Designing a minibinder against the tryptophan synthase alpha chain

The binder covers a loop-rich surface on the tryptophan synthase alpha chain from Pseudomonadota, where small hydrophobic side chains lie among acidic ones and nearby strands supply aromatic rings. All structures and binding effects described here are computed, not measured.

Target sequence: MSRINMAFANKAKVAYLTAGDGGIAKSVENFVALVKGGVNLLEVGIPYSDPVADGPVIQAAMERALKEHNTTVDTSLEIVSKIRSQDNQVAIILFTYYNPIQTNLAEFIRKAKDAGADGVLVVDLPYEEAGELRHWCKVYGISPITVVAPSTTQKRIKTILAGLDNGFVYYACQKGTTGTRDGLPEDLATHLDSIREVTKLPIAVGFGVSNSQMVSDILKVADGCVVGSYLVKQIANNVTPAELTKITQGLYNVA

Starting binder, 64 residues: MRLTPRQYRLFRYYLEILLGEPIDDDPEVFRARFARFIRENGISSFRDLMRFFRRHRRENGIIR

The starting binder meets this surface mainly through helix 1, helix 3 and its C-terminal tail. Each mutant is made from the best design so far and compared with it.

1. This mutant has serine in place of Pro22, glutamate in place of Arg57 and Asn60, and proline in place of Glu59. Loop residue Pro22 grazes target Ser151. In helix 3, Arg57 and Asn60 hydrogen-bond to the target backbone at Asp54 and Gly55, and Glu59 pairs with target Arg181. Predicted binding is greatly reduced, and no reliable pose emerges. Added negative charge near target Asp54 and a proline within a helix are both plausible causes.

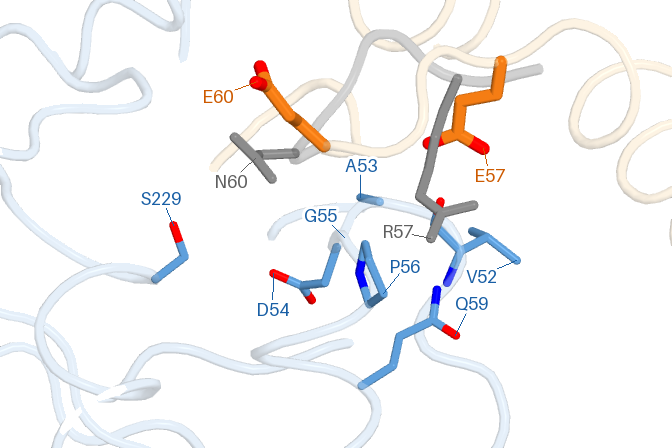
Glutamate in place of binder Arg57 and Asn60 near target Asp54 and Gly55, with old side chains gray, new ones orange and target residues blue. These views use one predicted model apiece and draw its polar contacts as dashes; the text follows the consensus of the predictions, so the two can differ.

2. Serine goes in place of Ile62, a tail residue that rests against target Ala53 and Tyr170 and hydrogen-bonds to both through its backbone. The replacement reduces predicted binding and leaves the binder's placement uncertain. Serine could make the same backbone bonds, so the missing hydrophobic bulk probably matters.

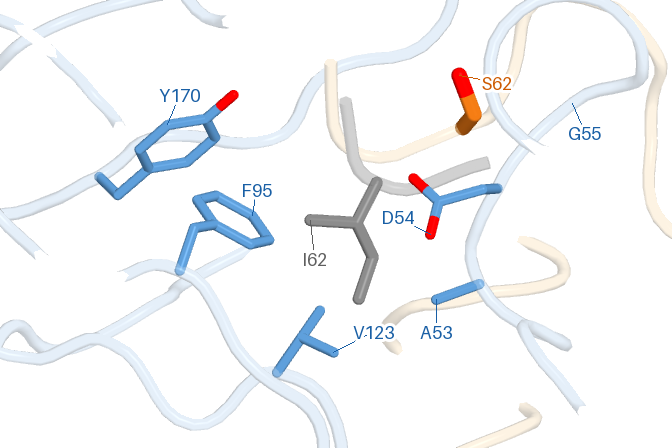
Serine in place of binder Ile62, with target Ala53, Phe95 and Tyr170.

3. Here the binder carries valine in place of Phe11 and Ile23, isoleucine in place of Phe52, and glutamate in place of Ile63. Phe11 in helix 1 and Phe52 in helix 3 have no lasting target contact, loop residue Ile23 brushes target Thr153, and Ile63 in the tail lies against target Tyr16, Ile58 and Phe95. Predicted binding is reduced. With no dependable pose, lost tail contacts cannot be separated from possible damage to the binder's own packing.

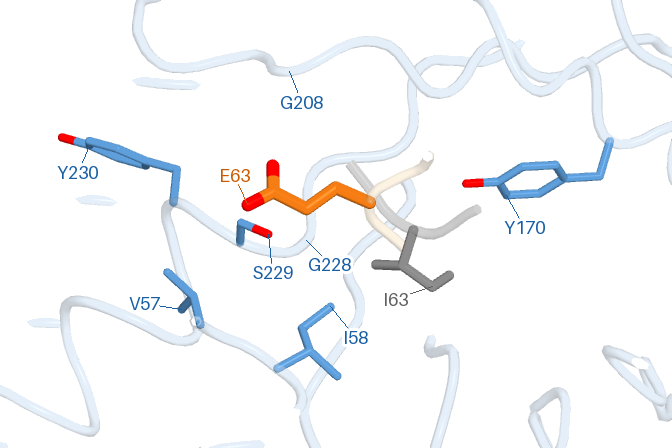
Glutamate in place of binder Ile63, overlaid on the earlier pose near target Val57, Ile58 and Ser229.

4. With valine in place of Met50, helix 3 changes where it touches target Val52. Predicted binding is reduced, and the complex cannot be modelled with confidence. Valine may be too short to reach that partner, and its branched shape is also less suited to a helix.

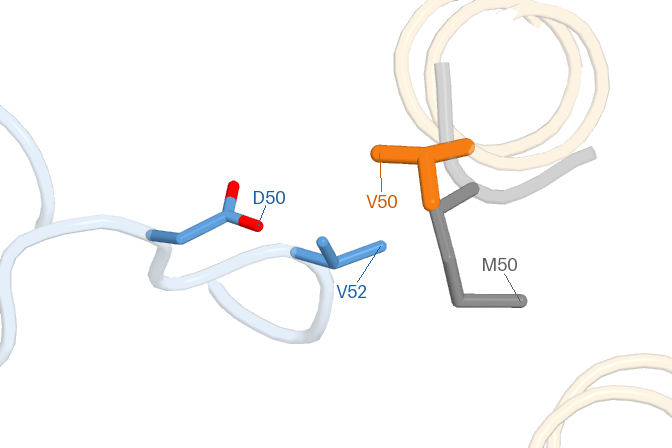
Valine in place of binder Met50, beside target Asp50 and Val52.

5. Tyrosine in place of Phe53 adds a hydroxyl to a helix 3 ring that only skims target Val52. The result is greatly reduced predicted binding, with no trustworthy pose. So light a contact does not explain the loss, though the hydroxyl might disturb packing within the binder.

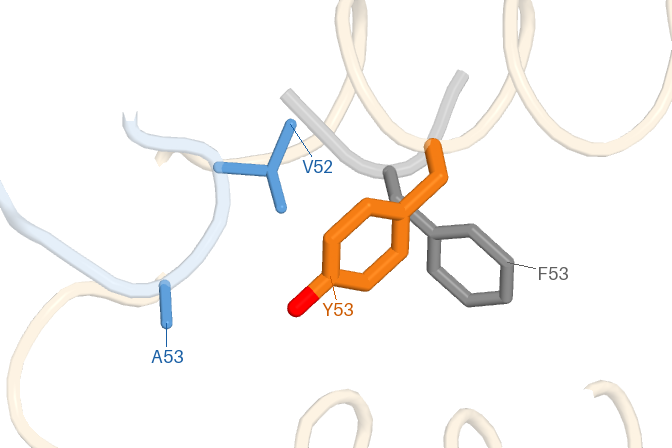
Tyrosine in place of binder Phe53, near target Val52 and Ala53.

6. This mutant combines tyrosine in place of Arg6, valine in place of Met50, tryptophan in place of Arg58 and glutamine in place of Glu59. Arg6 in helix 1 forms a salt bridge with target Glu129, while the helix 3 residues contact target Val52, Gln174 and Arg181, respectively. Predicted binding is sharply reduced, and no clear pose is found. Val50 is unfavorable alone and probably contributes, but the parts played by the others are unresolved.

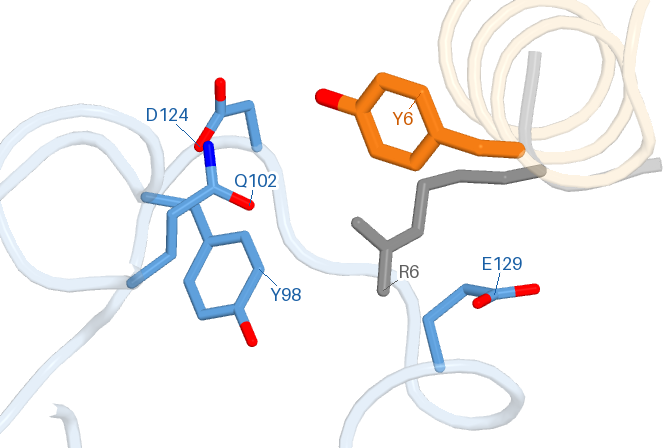
Tyrosine in place of binder Arg6, overlaid on the earlier pose near target Tyr98, Asp124 and Glu129.

7. The tail takes glutamine in place of Ile63, whose partners are target Tyr16, Ile58 and Phe95. Predicted binding is reduced. Gln63 lies instead against target Cys173, Gln174, Lys175 and Phe207, making a backbone hydrogen bond to Cys173, and helix 1 loses some packing with target Ala53, Asp124 and Glu129. Binder Arg64 picks up target Tyr16, but the rearrangement apparently fails to repay what is lost.

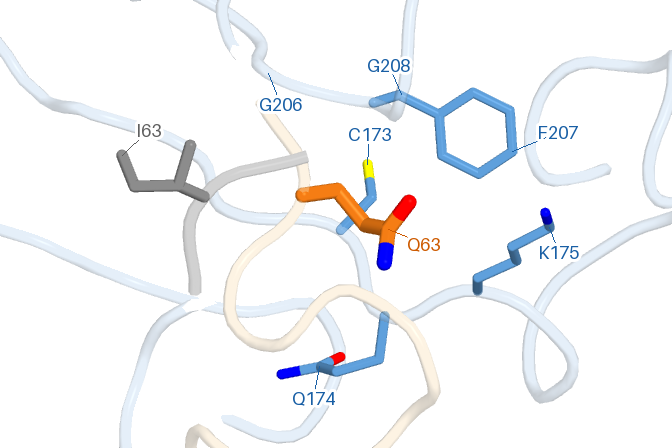
Glutamine in place of binder Ile63 near target Cys173, Gln174 and Phe207, with the old binder overlaid on the new pose.

8. Tyrosine in place of Arg6 now appears alone, at the helix 1 position that forms a salt bridge with target Glu129. Predicted binding is improved, and the replacement is carried forward. Tyr6 still lies against Glu129 and hydrogen-bonds to the backbone of target Asp124, while binder Leu10 gains contact with target Pro126. A ring with a polar tip seems to suit this patch better than a flexible positive charge, a benefit hidden in mutant 6.

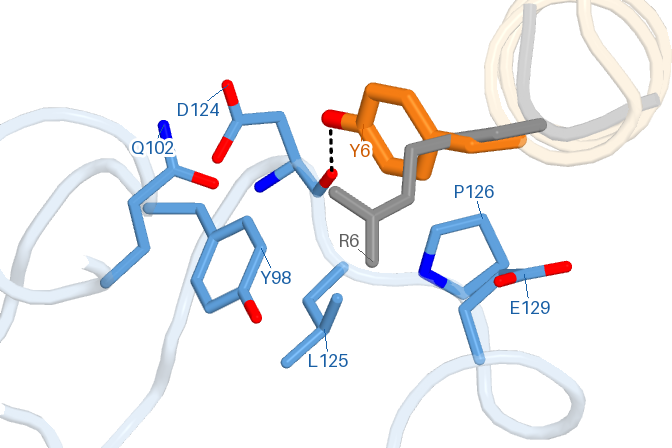
Tyrosine in place of binder Arg6, with target Asp124, Pro126 and Glu129.

9. One helical turn along comes histidine in place of Arg9, which touches target Glu128 and forms a salt bridge with Glu129. This improves predicted binding, so His9 joins Tyr6 in the best design so far. His9 contacts both glutamates, hydrogen-bonds to Glu129 and also reaches target Pro126. The likely advantage is a compact ring that covers the proline while still offering the acid a polar partner.

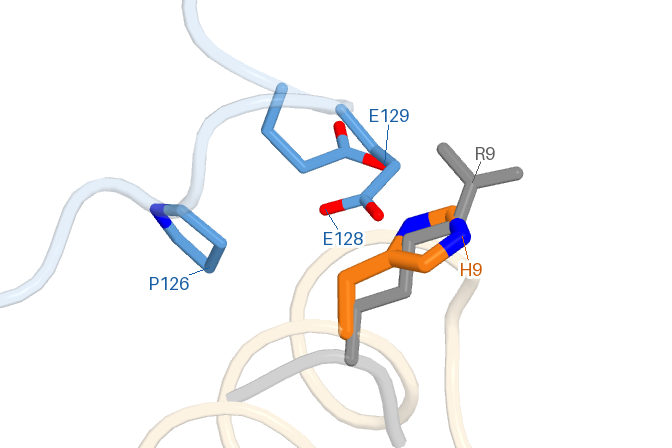
Histidine in place of binder Arg9, beside target Pro126, Glu128 and Glu129.

10. Lysine goes in place of Leu18, a helix 1 residue resting on target Ala53. Predicted binding is reduced. Lys18 hydrogen-bonds to the backbone of target Val52, but binder Tyr14 loses target Ala53, and binder Ile17 trades target Val147 and Val148 for Ala149. The new bond probably cannot offset putting a charge into a nonpolar contact.

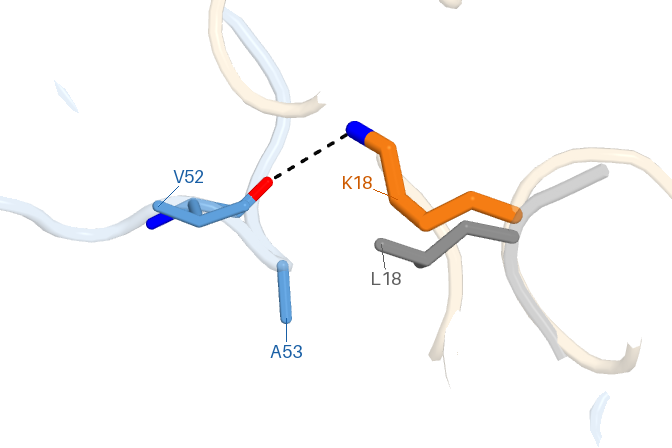
Lysine in place of binder Leu18, near target Val52 and Ala53.

11. Lysine in place of Leu10 alters helix 1 where it meets target Asp124 and Pro126. For this mutant, predicted binding is reduced. Lys10 forms a salt bridge with Asp124 but gives up Pro126, and binder Tyr6 loses its hydrogen bond to the Asp124 backbone. Charged groups are costly to pull out of water, which may be why the pair is worth less than leucine's packing.

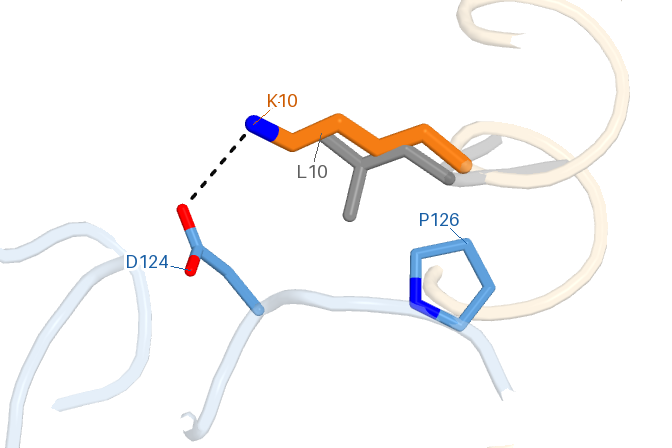
Lysine in place of binder Leu10, with target Asp124 and Pro126.

12. Helix 3 receives valine in place of Arg57, which hydrogen-bonds to the backbone of target Asp54. Predicted binding is essentially unchanged, and the best design so far keeps arginine. The valine sits against target Ala53 and Asp54, while binder Asp25 loses its salt bridge to target Lys155. New packing appears roughly to balance the lost polar contacts.

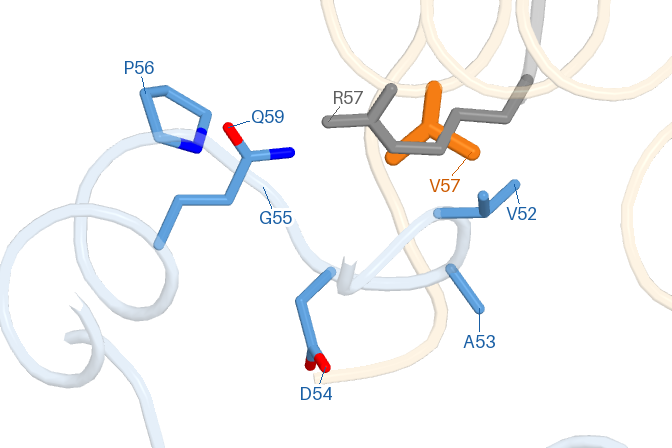
Valine in place of binder Arg57, beside target Ala53 and Asp54.

13. This mutant has arginine in place of Tyr6 and Asn60, lysine in place of Arg57, and glutamate in place of Gly61. Tyr6 contacts target Tyr98, Asp124, Pro126 and Glu129. Arg57 and Asn60 bond to the target backbone at Asp54 and Gly55, a stretch that Gly61 in the tail only brushes. Together they reduce predicted binding. Arg6 gains a hydrogen bond to target Gln102 but loses Asp124 and Pro126. Lys57 touches target Val52 and Asp54, Glu61 touches target Gly55, and Arg60 makes little contact. Given mutant 8, losing the tyrosine is probably part of the cost.

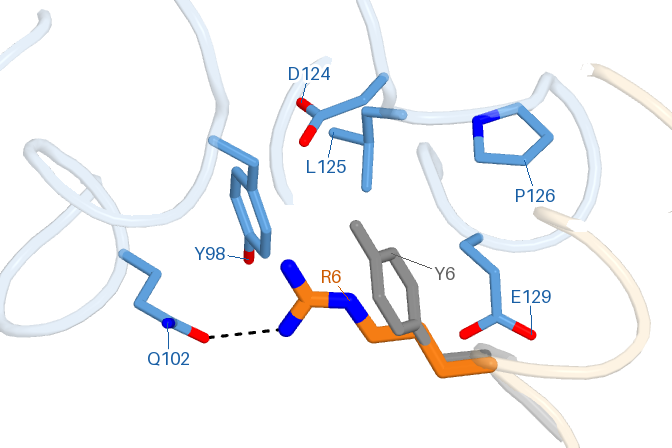
Arginine in place of binder Tyr6, among target Tyr98, Gln102, Asp124 and Glu129.

14. The replacements here are asparagine in place of Asp25, isoleucine in place of Leu49, valine in place of Arg57 and glutamate in place of Ile63. Loop residue Asp25 pairs with target Lys155, and Leu49 in helix 3 has no regular target partner. Arg57 bonds to target Asp54, and Ile63 lies against target Tyr16, Ile58 and Phe95. Predicted binding is improved, and all four are carried forward. The pose shifts, with Glu63 now against target Gly55, Pro56, Val57 and Ser229 and hydrogen-bonded to the target backbone at Val57 and Gly208. Binder Arg64 gains target Tyr16 and a salt bridge to Asp54, and binder Val57 meets target Ala53. Asn25 hardly reaches target Lys155, and Ile49 makes no consistent contact. Backbone amides can stabilize a carboxylate, which may favor this tail arrangement. Still, no replacement can take sole credit, and mutant 3 shows that Glu63 does not ensure a gain.

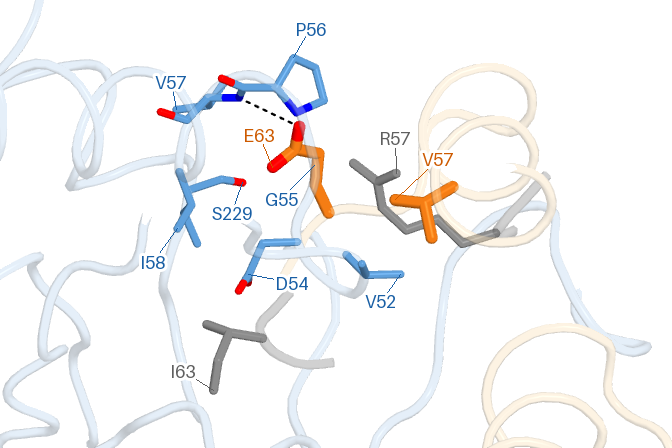
Glutamate in place of binder Ile63 and valine in place of binder Arg57 near target Asp54, Pro56, Val57 and Ser229, with the old binder overlaid on the new pose.

15. Isoleucine goes in place of Val29, a helix 2 residue with no persistent target contact. Predicted binding is about unchanged, and the replacement is not kept. Ile29 finds no steady partner either, so its extra carbon presumably adds nothing to the interface.

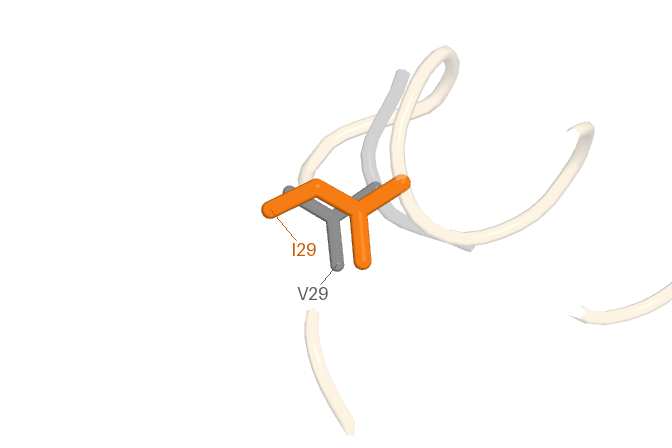
Isoleucine in place of binder Val29, with no target residue close enough to draw.

16. Valine in place of Leu19 shortens a helix 1 side chain that does not consistently touch the target. This leaves predicted binding practically unchanged, and leucine stays. Val19 likewise lacks a stable contact, which probably explains the tolerance.

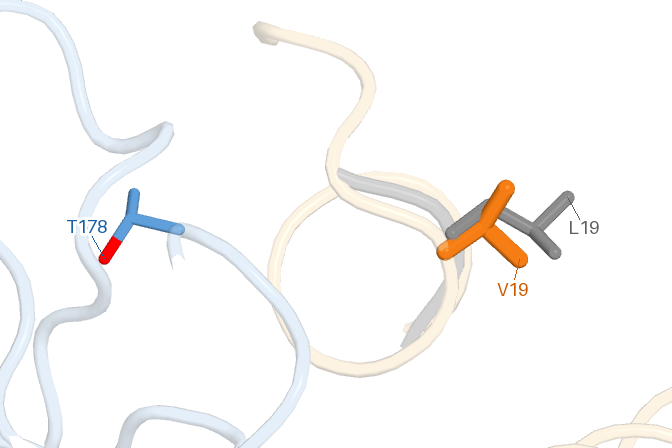
Valine in place of binder Leu19, with target Thr178.

17. The tail takes methionine in place of Glu63, which contacts target Gly55, Pro56 and Ser229 and bonds to the target backbone at Val57 and Gly208. Predicted binding is greatly reduced, and the binder has no reliable placement. This single replacement suggests that the shifted tail depends on the carboxylate, since methionine has similar reach but accepts hydrogen bonds poorly.

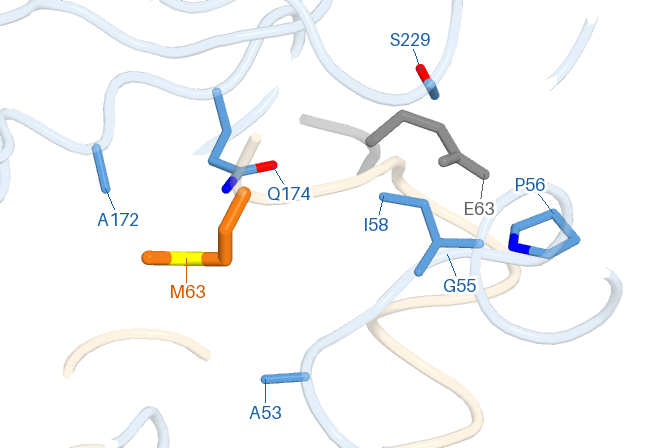
Methionine in place of binder Glu63, overlaid on the earlier pose near target Gly55, Pro56 and Ser229.

The best design overall is mutant 14, which differs from the start by Tyr6, His9, Asn25, Ile49, Val57 and Glu63. Its predicted binding is greatly improved over the starting binder, and its interface is modelled with confidence.

Final sequence: MRLTPYQYHLFRYYLEILLGEPIDNDPEVFRARFARFIRENGISSFRDIMRFFRRHVRENGIER

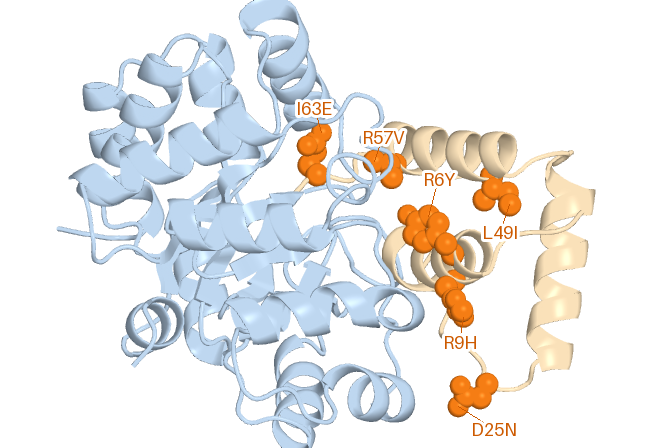
The whole final complex, with the target pale blue, the binder pale orange and side chains that differ from the start as orange spheres.

On helix 1, the predictions favor rings that can hydrogen-bond, Tyr6 and His9, over arginines facing the acidic patch around target Pro126. They also favor leucine over lysine at binder positions 10 and 18. Binder Tyr13, Tyr14, Glu16 and Ile17 complete that face, although no mutant tests them.

On helix 3, the favored design keeps Met50 and Phe53 near target Val52, with the untested Arg54 paired to target Asp50. Binder position 57 accepts arginine or valine. In the tail, the predictions favor hydrophobic bulk at position 62 and, in the final pose, glutamate at 63 against the target backbone, with Arg64 covering target Tyr16, Ile58 and Phe95. They argue against valine at binder position 50, tyrosine at 53, serine at 62 and glutamine or methionine at 63, and against giving up packing on helix 1 just to pair a charge.